Side-chain replacements in a minibinder against a fimbrial protein

The target is a fimbrial protein, a subunit of the hair-like fibres on bacterial surfaces. The site is a long groove between two of its strands, with a hydrophobic floor and more polar rims.

Target sequence: MRFNKMSVALGLGLMMTASLANAVNSQGAGTVTIKGSIIDAPCSINPGSQDQTIDLGQVSKKQLAAGGKSTPVPFNIKLENCDFTAGKDVSVTFTGQASAAVPTLIGMTGTASGASIGLTDGSGQLIKLGQPSTMTLQNGSNTLSFSAYLQGDGASATITPGVFQSTVDFSLDYQ

Starting binder, 63 residues: QHKRYRQNNFLIRFYAVVYDGDDDPGNHLTPEDEAELAAIRAETAARFAANRARRRFEVTDDQ

Folding the sequences together gives this model.
Amino acid sequence: MRFNKMSVALGLGLMMTASLANAVNSQGAGTVTIKGSIIDAPCSINPGSQDQTIDLGQVSKKQLAAGGKSTPVPFNIKLENCDFTAGKDVSVTFTGQASAAVPTLIGMTGTASGASIGLTDGSGQLIKLGQPSTMTLQNGSNTLSFSAYLQGDGASATITPGVFQSTVDFSLDYQ
Amino acid sequence: QHKRYRQNNFLIRFYAVVYDGDDDPGNHLTPEDEAELAAIRAETAARFAANRARRRFEVTDDQ
Repeated sequence: MRFNKMSVALGLGLMMTASLANAVNSQGAGTVTIKGSIIDAPCSINPGSQDQTIDLGQVSKKQLAAGGKSTPVPFNIKLENCDFTAGKDVSVTFTGQASAAVPTLIGMTGTASGASIGLTDGSGQLIKLGQPSTMTLQNGSNTLSFSAYLQGDGASATITPGVFQSTVDFSLDYQ
Repeated sequence: QHKRYRQNNFLIRFYAVVYDGDDDPGNHLTPEDEAELAAIRAETAARFAANRARRRFEVTDDQ
């Protein structure tokens, strides 16, 4: 069928380019990009830091009453074999589900309720989801320090005992 | 001529037990709490695996 030509060219007017794009590794980028993107980040992230479970411990509901906080539990992101040729700054961004009750905190799920999770950097400053925290590194090994804690959702919140969990993703942006 | 690198899809899971009482934090789990804990552990493994499969490194060239 000859329709194909003109008529098809239609909705696929891009077709002329698509064919060339498919031969495209010849346009060089595909293969070269794969080679160039094979893992030459300035640092290696320690495997134990890539997927972590942080046990915030056993916390009395009395401690969380009226917006009370649990004792912060430290955790780290360890970067190894850092070899910087230029800037030595890294930005860490945490993303996840904010607490509906206290939007500056991280939400949680489970059989417990009435509390949220606070996340702080090494200086004790609250970390906001989606906002980068920038740190200056050195060649070799670096440890990025953080802490997490439970906080009751406030004076009017009912704290229900039980278990809970929450999850955040993080990313590293080297500058 | 700086390159900027981004590593993403790393995962942190937080876990805790909230208990009601002054003096025995480890013994307040109901059978429902135990079932939820087991479900959390199973989900954690699956989420870590899914995140490893999505893990990417991104490079941006300066112009």

The binder's second strand, F10 to Y19, lies in the groove and makes backbone hydrogen bonds with target Q50 to K61 on one side and G162 to F170 on the other. Its even-numbered side chains point inward. A short first strand pairs with target L172 and Y174, and a helix runs alongside. All structures and binding effects described here are computed, not measured. Each step modifies the baseline, meaning the best design so far.

Step 1. Together, F14Q, A16V and P25S greatly reduce predicted affinity. In the baseline, binder F14 is buried among target I54, L56, F75, I117 and V168, binder A16 meets target L56 and F164, and loop residue P25 rests against target Q58. The variant cannot be placed reliably. A polar amide in a hydrophobic pocket is a plausible cause, but the replacements are not tested separately.

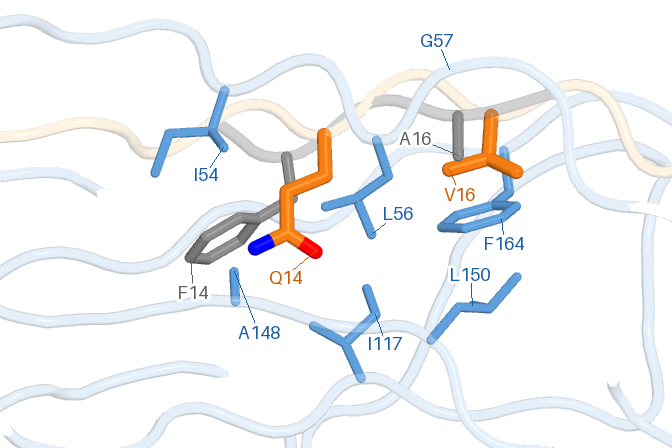
F14Q and A16V near target I54, L56, I117 and F164, with old side chains gray, new ones orange and target residues blue. Only one of the repeated predictions is pictured each time, with dashes for its possible hydrogen bonds; the description keeps to bonds found in a majority of the models.

Step 2. With E32T, the modelled association seems to hold. The helix glutamate lies against target T111, which the shorter threonine only grazes. That contact appears to matter little, and the baseline stays.

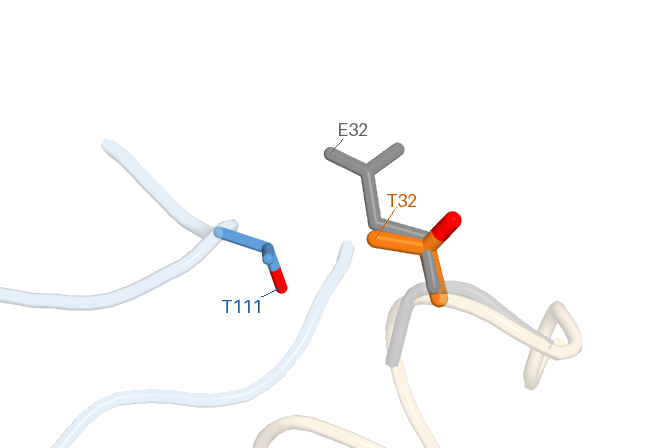
E32T beside target T111.

Step 3. Grafting Y15L onto the baseline improves its predicted grip. This outward-facing strand position keeps its backbone bonds to target I54 and L56, while its side chain trades target D55 for T53 and Q165. Leucine may fit better across the two rims. The binder's loop also gains hydrogen bonds from N27 and H28 to target Q58. Y15L is carried forward.

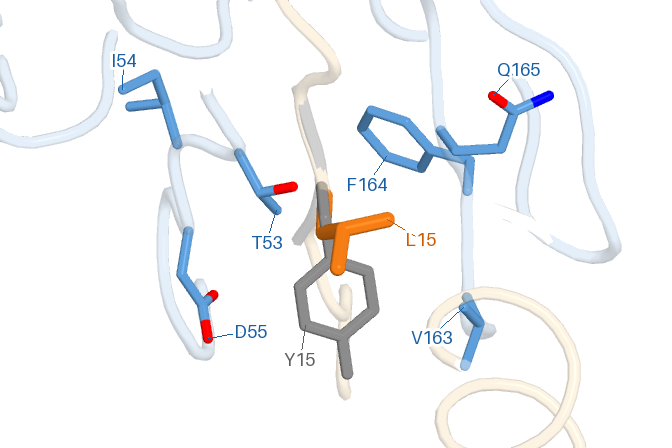
Y15L among target T53, D55 and Q165.

Step 4. If N27H is introduced, the prediction is impaired binding. The loop asparagine hydrogen-bonds to target Q58, whereas histidine finds no lasting partner, and the neighbouring bond from binder H28 goes too. The loop probably loses its tether to the rim.

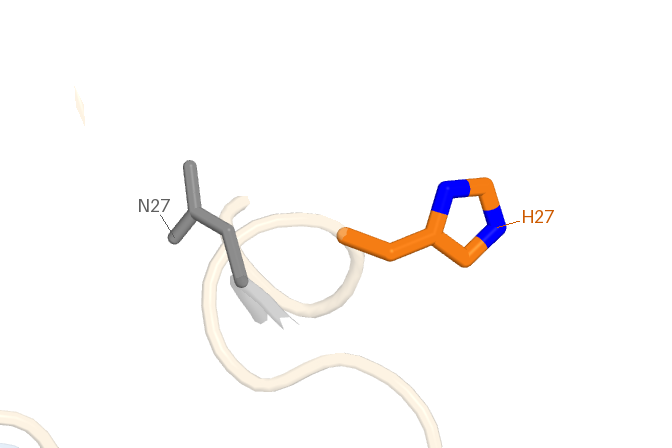
N27H, with the old binder laid onto the new pose.

Step 5. The D22P replacement reduces predicted affinity. Binder D22 only brushes target K62, so little direct contact is lost. However, binder N27 and H28 again release target Q58, suggesting that proline's restricted backbone reshapes the loop.

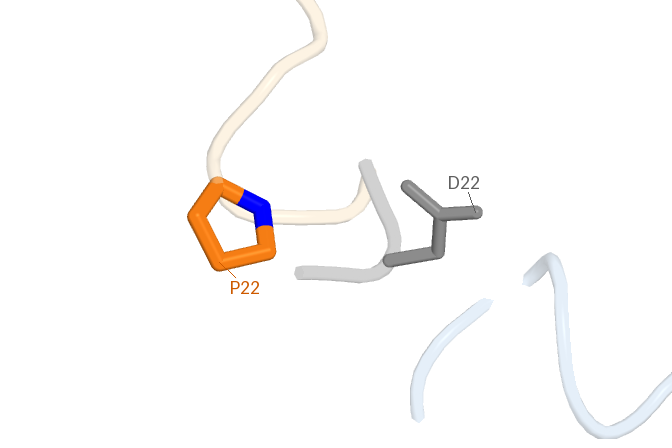
D22P, with the old binder superimposed on the new pose.

Step 6. With D33E, L37S and R52G, the modelled association deteriorates sharply, and no dependable complex emerges. In the baseline helix, D33 and L37 cover target V163, and R52 forms a salt bridge with target D51. Serine offers less hydrophobic surface, and glycine removes the charge and tends to destabilize helices, though the blame cannot be apportioned.

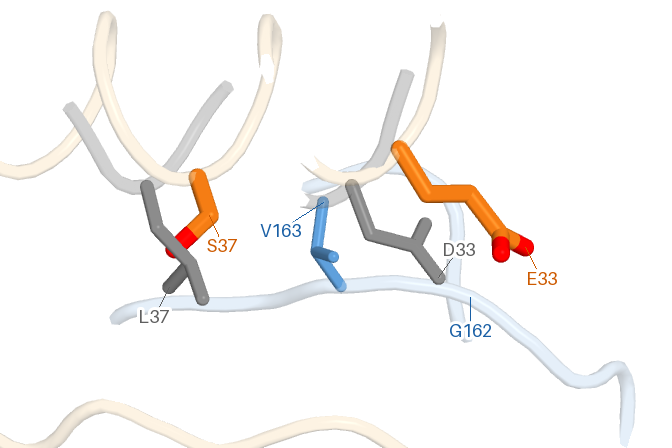
D33E and L37S near target G162 and V163.

Step 7. Adding L11A, V18I and D22Y to the baseline loosens its predicted grip. Binder A11 keeps the backbone bonds but loses leucine's contact with target T167. Binder I18 occupies the same pocket as valine, by target L64, P161 and F164, and binder Y22 leans on target K62. The shortened side chain at position 11 is one possible cause.

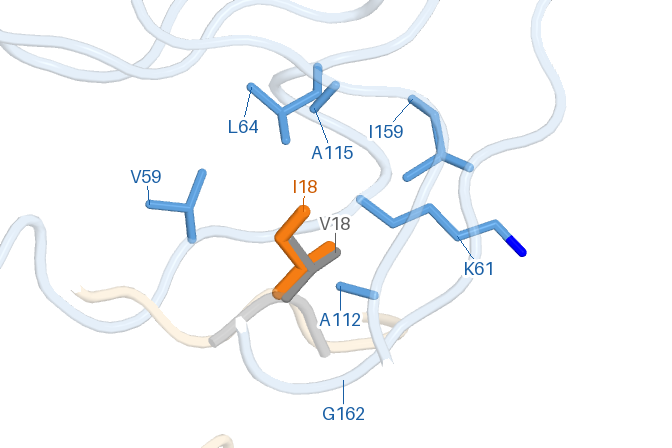
V18I among target V59, K61, L64 and A112.

Step 8. If F10R and L15E are introduced, the prediction is severe impairment, with no trustworthy bound structure. Binder F10 normally sits against target I45, Q50 and F170, while binder L15 spans target T53 and Q165. Both become charged, and burying arginine in the groove is likely to be costly.

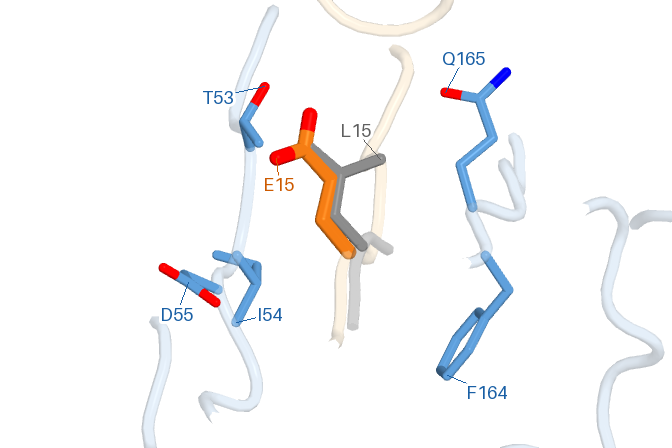
L15E near target T53, D55 and Q165.

Step 9. The R4M, F10G and A16Y replacements greatly reduce predicted affinity, leaving the binder's placement uncertain. Binder R4 hardly reaches target Y174. Glycine would empty the pocket at position 10, while tyrosine must fit where binder A16 is enclosed by target L56, L150 and F164. A cavity, crowding or both could explain the result.

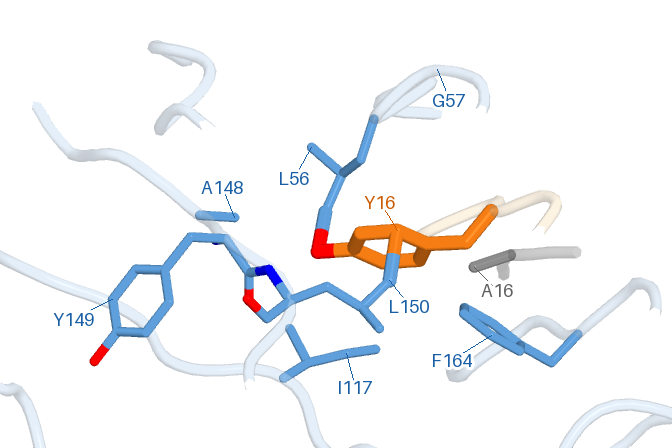
A16Y among target L56, I117, L150 and F164.

Step 10. With F10I, the modelled association seems to deteriorate. Isoleucine retains the ring's neighbours, target I45, Q50 and F170, so the local contacts offer no clear explanation. Elsewhere, binder I12 loses target F170 and binder N27 loses target Q58, which may reflect a change in seating.

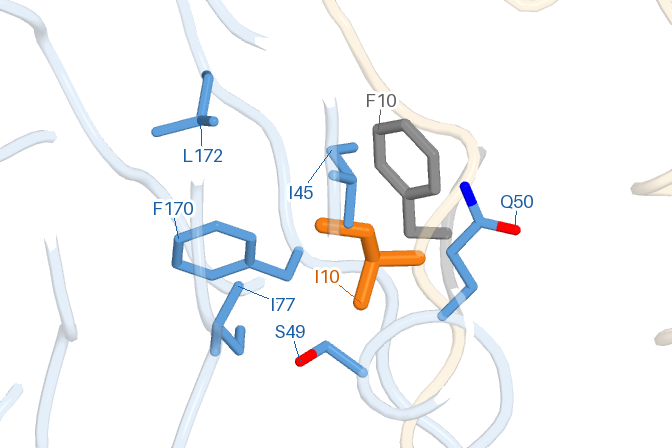
F10I near target I45, Q50 and F170.

Step 11. Grafting Q7Y, R13N and N27D onto the baseline leaves its predicted grip about unchanged. Binder Y7 gives up a hydrogen bond to target Y174 but reaches target I45. Binder N13 hydrogen-bonds to target Q165, S166 and T167, and binder D27 preserves the bond to target Q58 that histidine lost. The exchanges may balance, and none is kept.

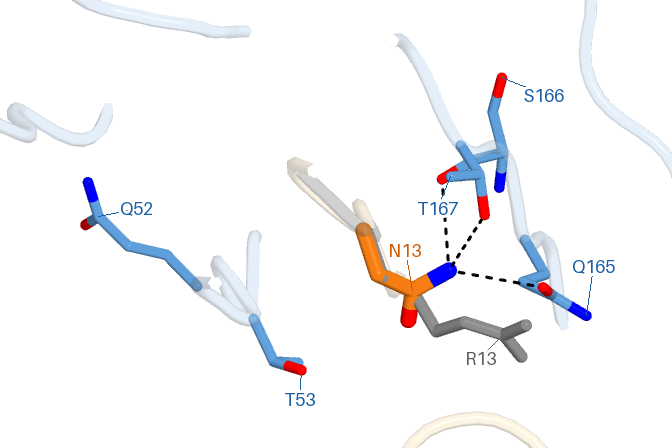
R13N near target Q165, S166 and T167, with the old binder laid onto the new pose.

Step 12. If Q7T and F10I are introduced, the prediction is essentially no change. Binder T7 contacts target L172 in place of Y174, and binder I10 keeps the same pocket. Since F10I alone is unfavorable, Q7T appears to compensate, perhaps through that new contact. The baseline retains Q7 and F10.

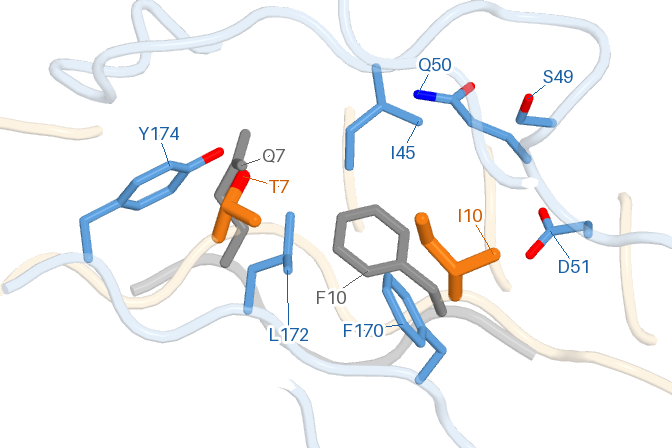
Q7T and F10I near target I45, F170, L172 and Y174.

Step 13. The L11Q and R56H replacements enhance predicted affinity. Binder Q11 is long enough to keep the contact with target T167, and it adds a hydrogen bond to target D169 and a backbone bond to target D51. Helix position 56 has no persistent target contact before or after. A polar side chain on a polar rim is the likelier explanation, though it is not isolated. Both replacements enter the baseline.

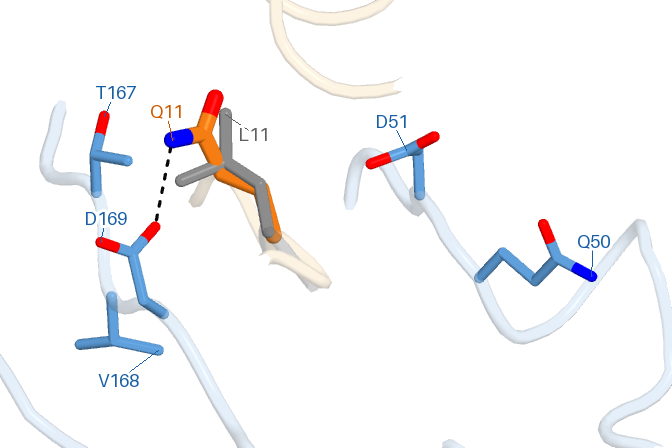
L11Q near target D51, T167 and D169.

Step 14. With R13A, the modelled association seems to hold. Arginine's hydrogen bonds to target Q165 and T167 disappear, but alanine keeps the strand pairing and touches target T53, while binder R47 takes up target T167. The long side chain looks dispensable, although the baseline is unchanged.

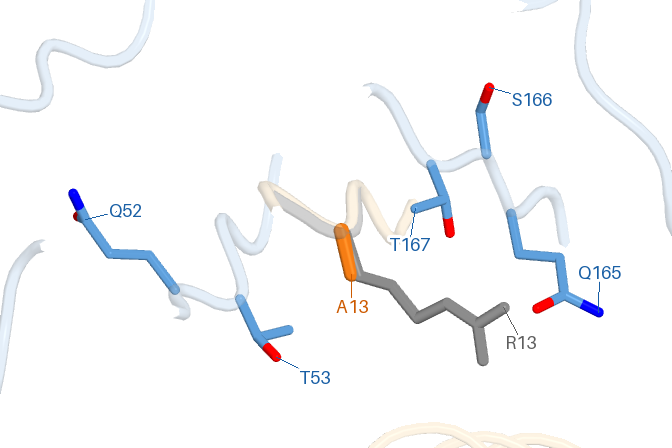
R13A among target T53, Q165 and T167.

Step 15. Adding L15F and R52V to the baseline greatly loosens its predicted grip. Binder F15 keeps leucine's neighbours and extends to target I54 and D55, while binder V52 loses a marginal contact with target D51. Hydrogen bonds to target D51, T167 and Q58 vanish elsewhere. The ring may be too bulky, consistent with leucine outperforming tyrosine, but valine also suits helices poorly.

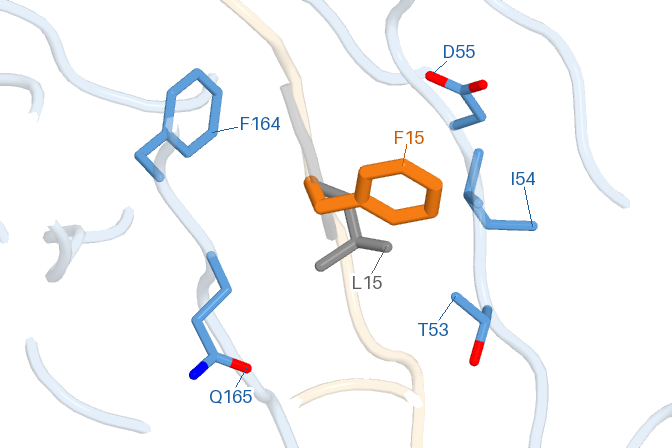
L15F among target T53, I54, D55 and Q165.

Step 16. If R13D, H56E and F57L are introduced, the prediction is improved binding. Binder D13 nestles between target T53 and T167 and hydrogen-bonds to the latter. Binder E56 stays out of steady contact, and binder L57 gives up phenylalanine's hold on target I39 and A41. Meanwhile, binder Q7 gains a bond to the backbone of target C43. These mixed changes single out no cause. All three replacements are carried forward.

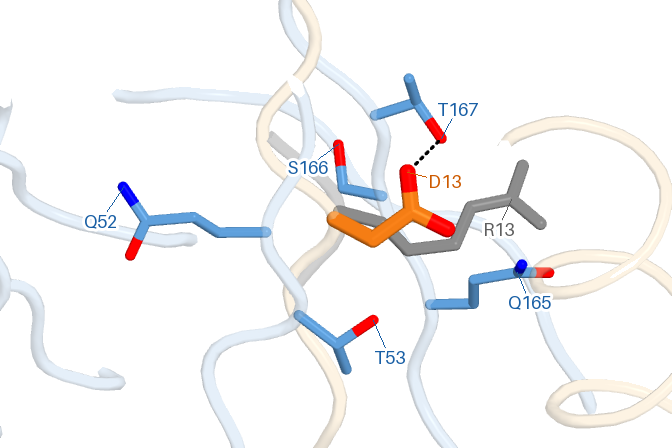
R13D among target T53, Q165 and T167.

Step 17. Together, I12Y, L15G and V18I greatly reduce predicted affinity. Binder I12 fits against target Q52, F75, V168 and F170. Tyrosine reaches further, to target S49 and I77, but binder Q11 loses its backbone pairing with target Q50, as if the groove were wedged open. Glycine removes the side chain spanning target T53 and Q165, and binder I18 adds contacts with target A112 and L150. Touching more residues need not mean a better fit.

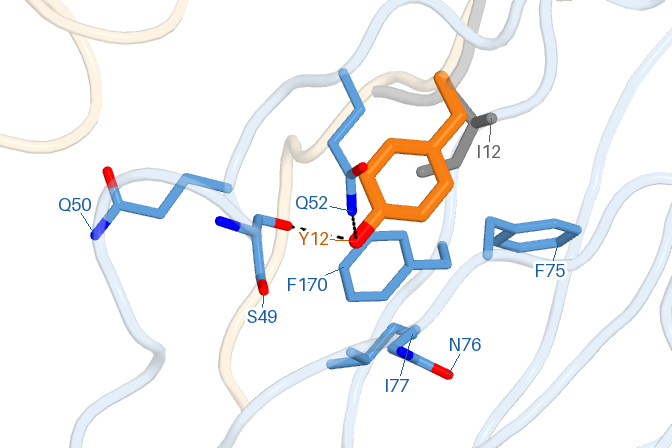
I12Y among target S49, Q52, F75, I77 and F170.

The best design is the baseline from step 16, predicted to bind far better than the starting binder. It carries L11Q, R13D, Y15L, R56E and F57L.

Final sequence: QHKRYRQNNFQIDFLAVVYDGDDDPGNHLTPEDEAELAAIRAETAARFAANRARRELEVTDDQ

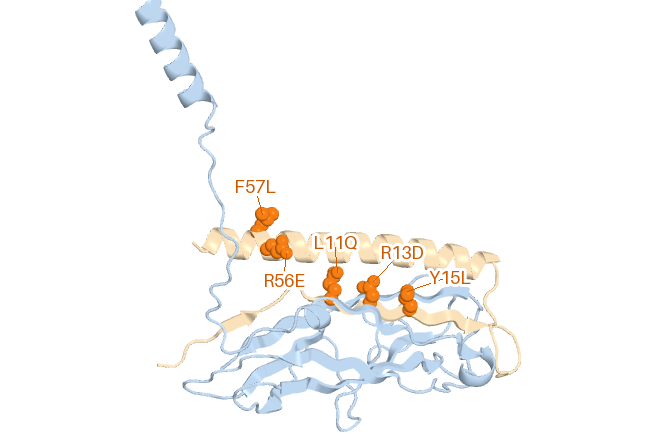
The final complex, with the target pale blue, the binder pale orange and side chains that differ from the start as orange spheres.

The predictions favor a binder strand that pairs with both edges of the groove and fills its floor with hydrophobic side chains of matched size: F10, I12, F14, a small A16 and V18. On the outward face, they favor leucine at binder position 15, across target T53 and Q165, and are compatible with a glutamine at 11 that reaches target T167 and D169. Binder position 13 is permissive, with aspartate in the best design. Beyond the strand, the favored designs keep a loop that hydrogen-bonds to target Q58 and a helix that covers target V163 and meets target D51.

The predictions argue against proline at binder position 22, histidine at 27 and isoleucine alone at 10. With less certainty, because these replacements come in groups, they also argue against polar or charged side chains in the floor, tyrosine at 12 or 16, glycine at 10 or 15, phenylalanine or glutamate at 15, and stripping the helix of L37 and R52.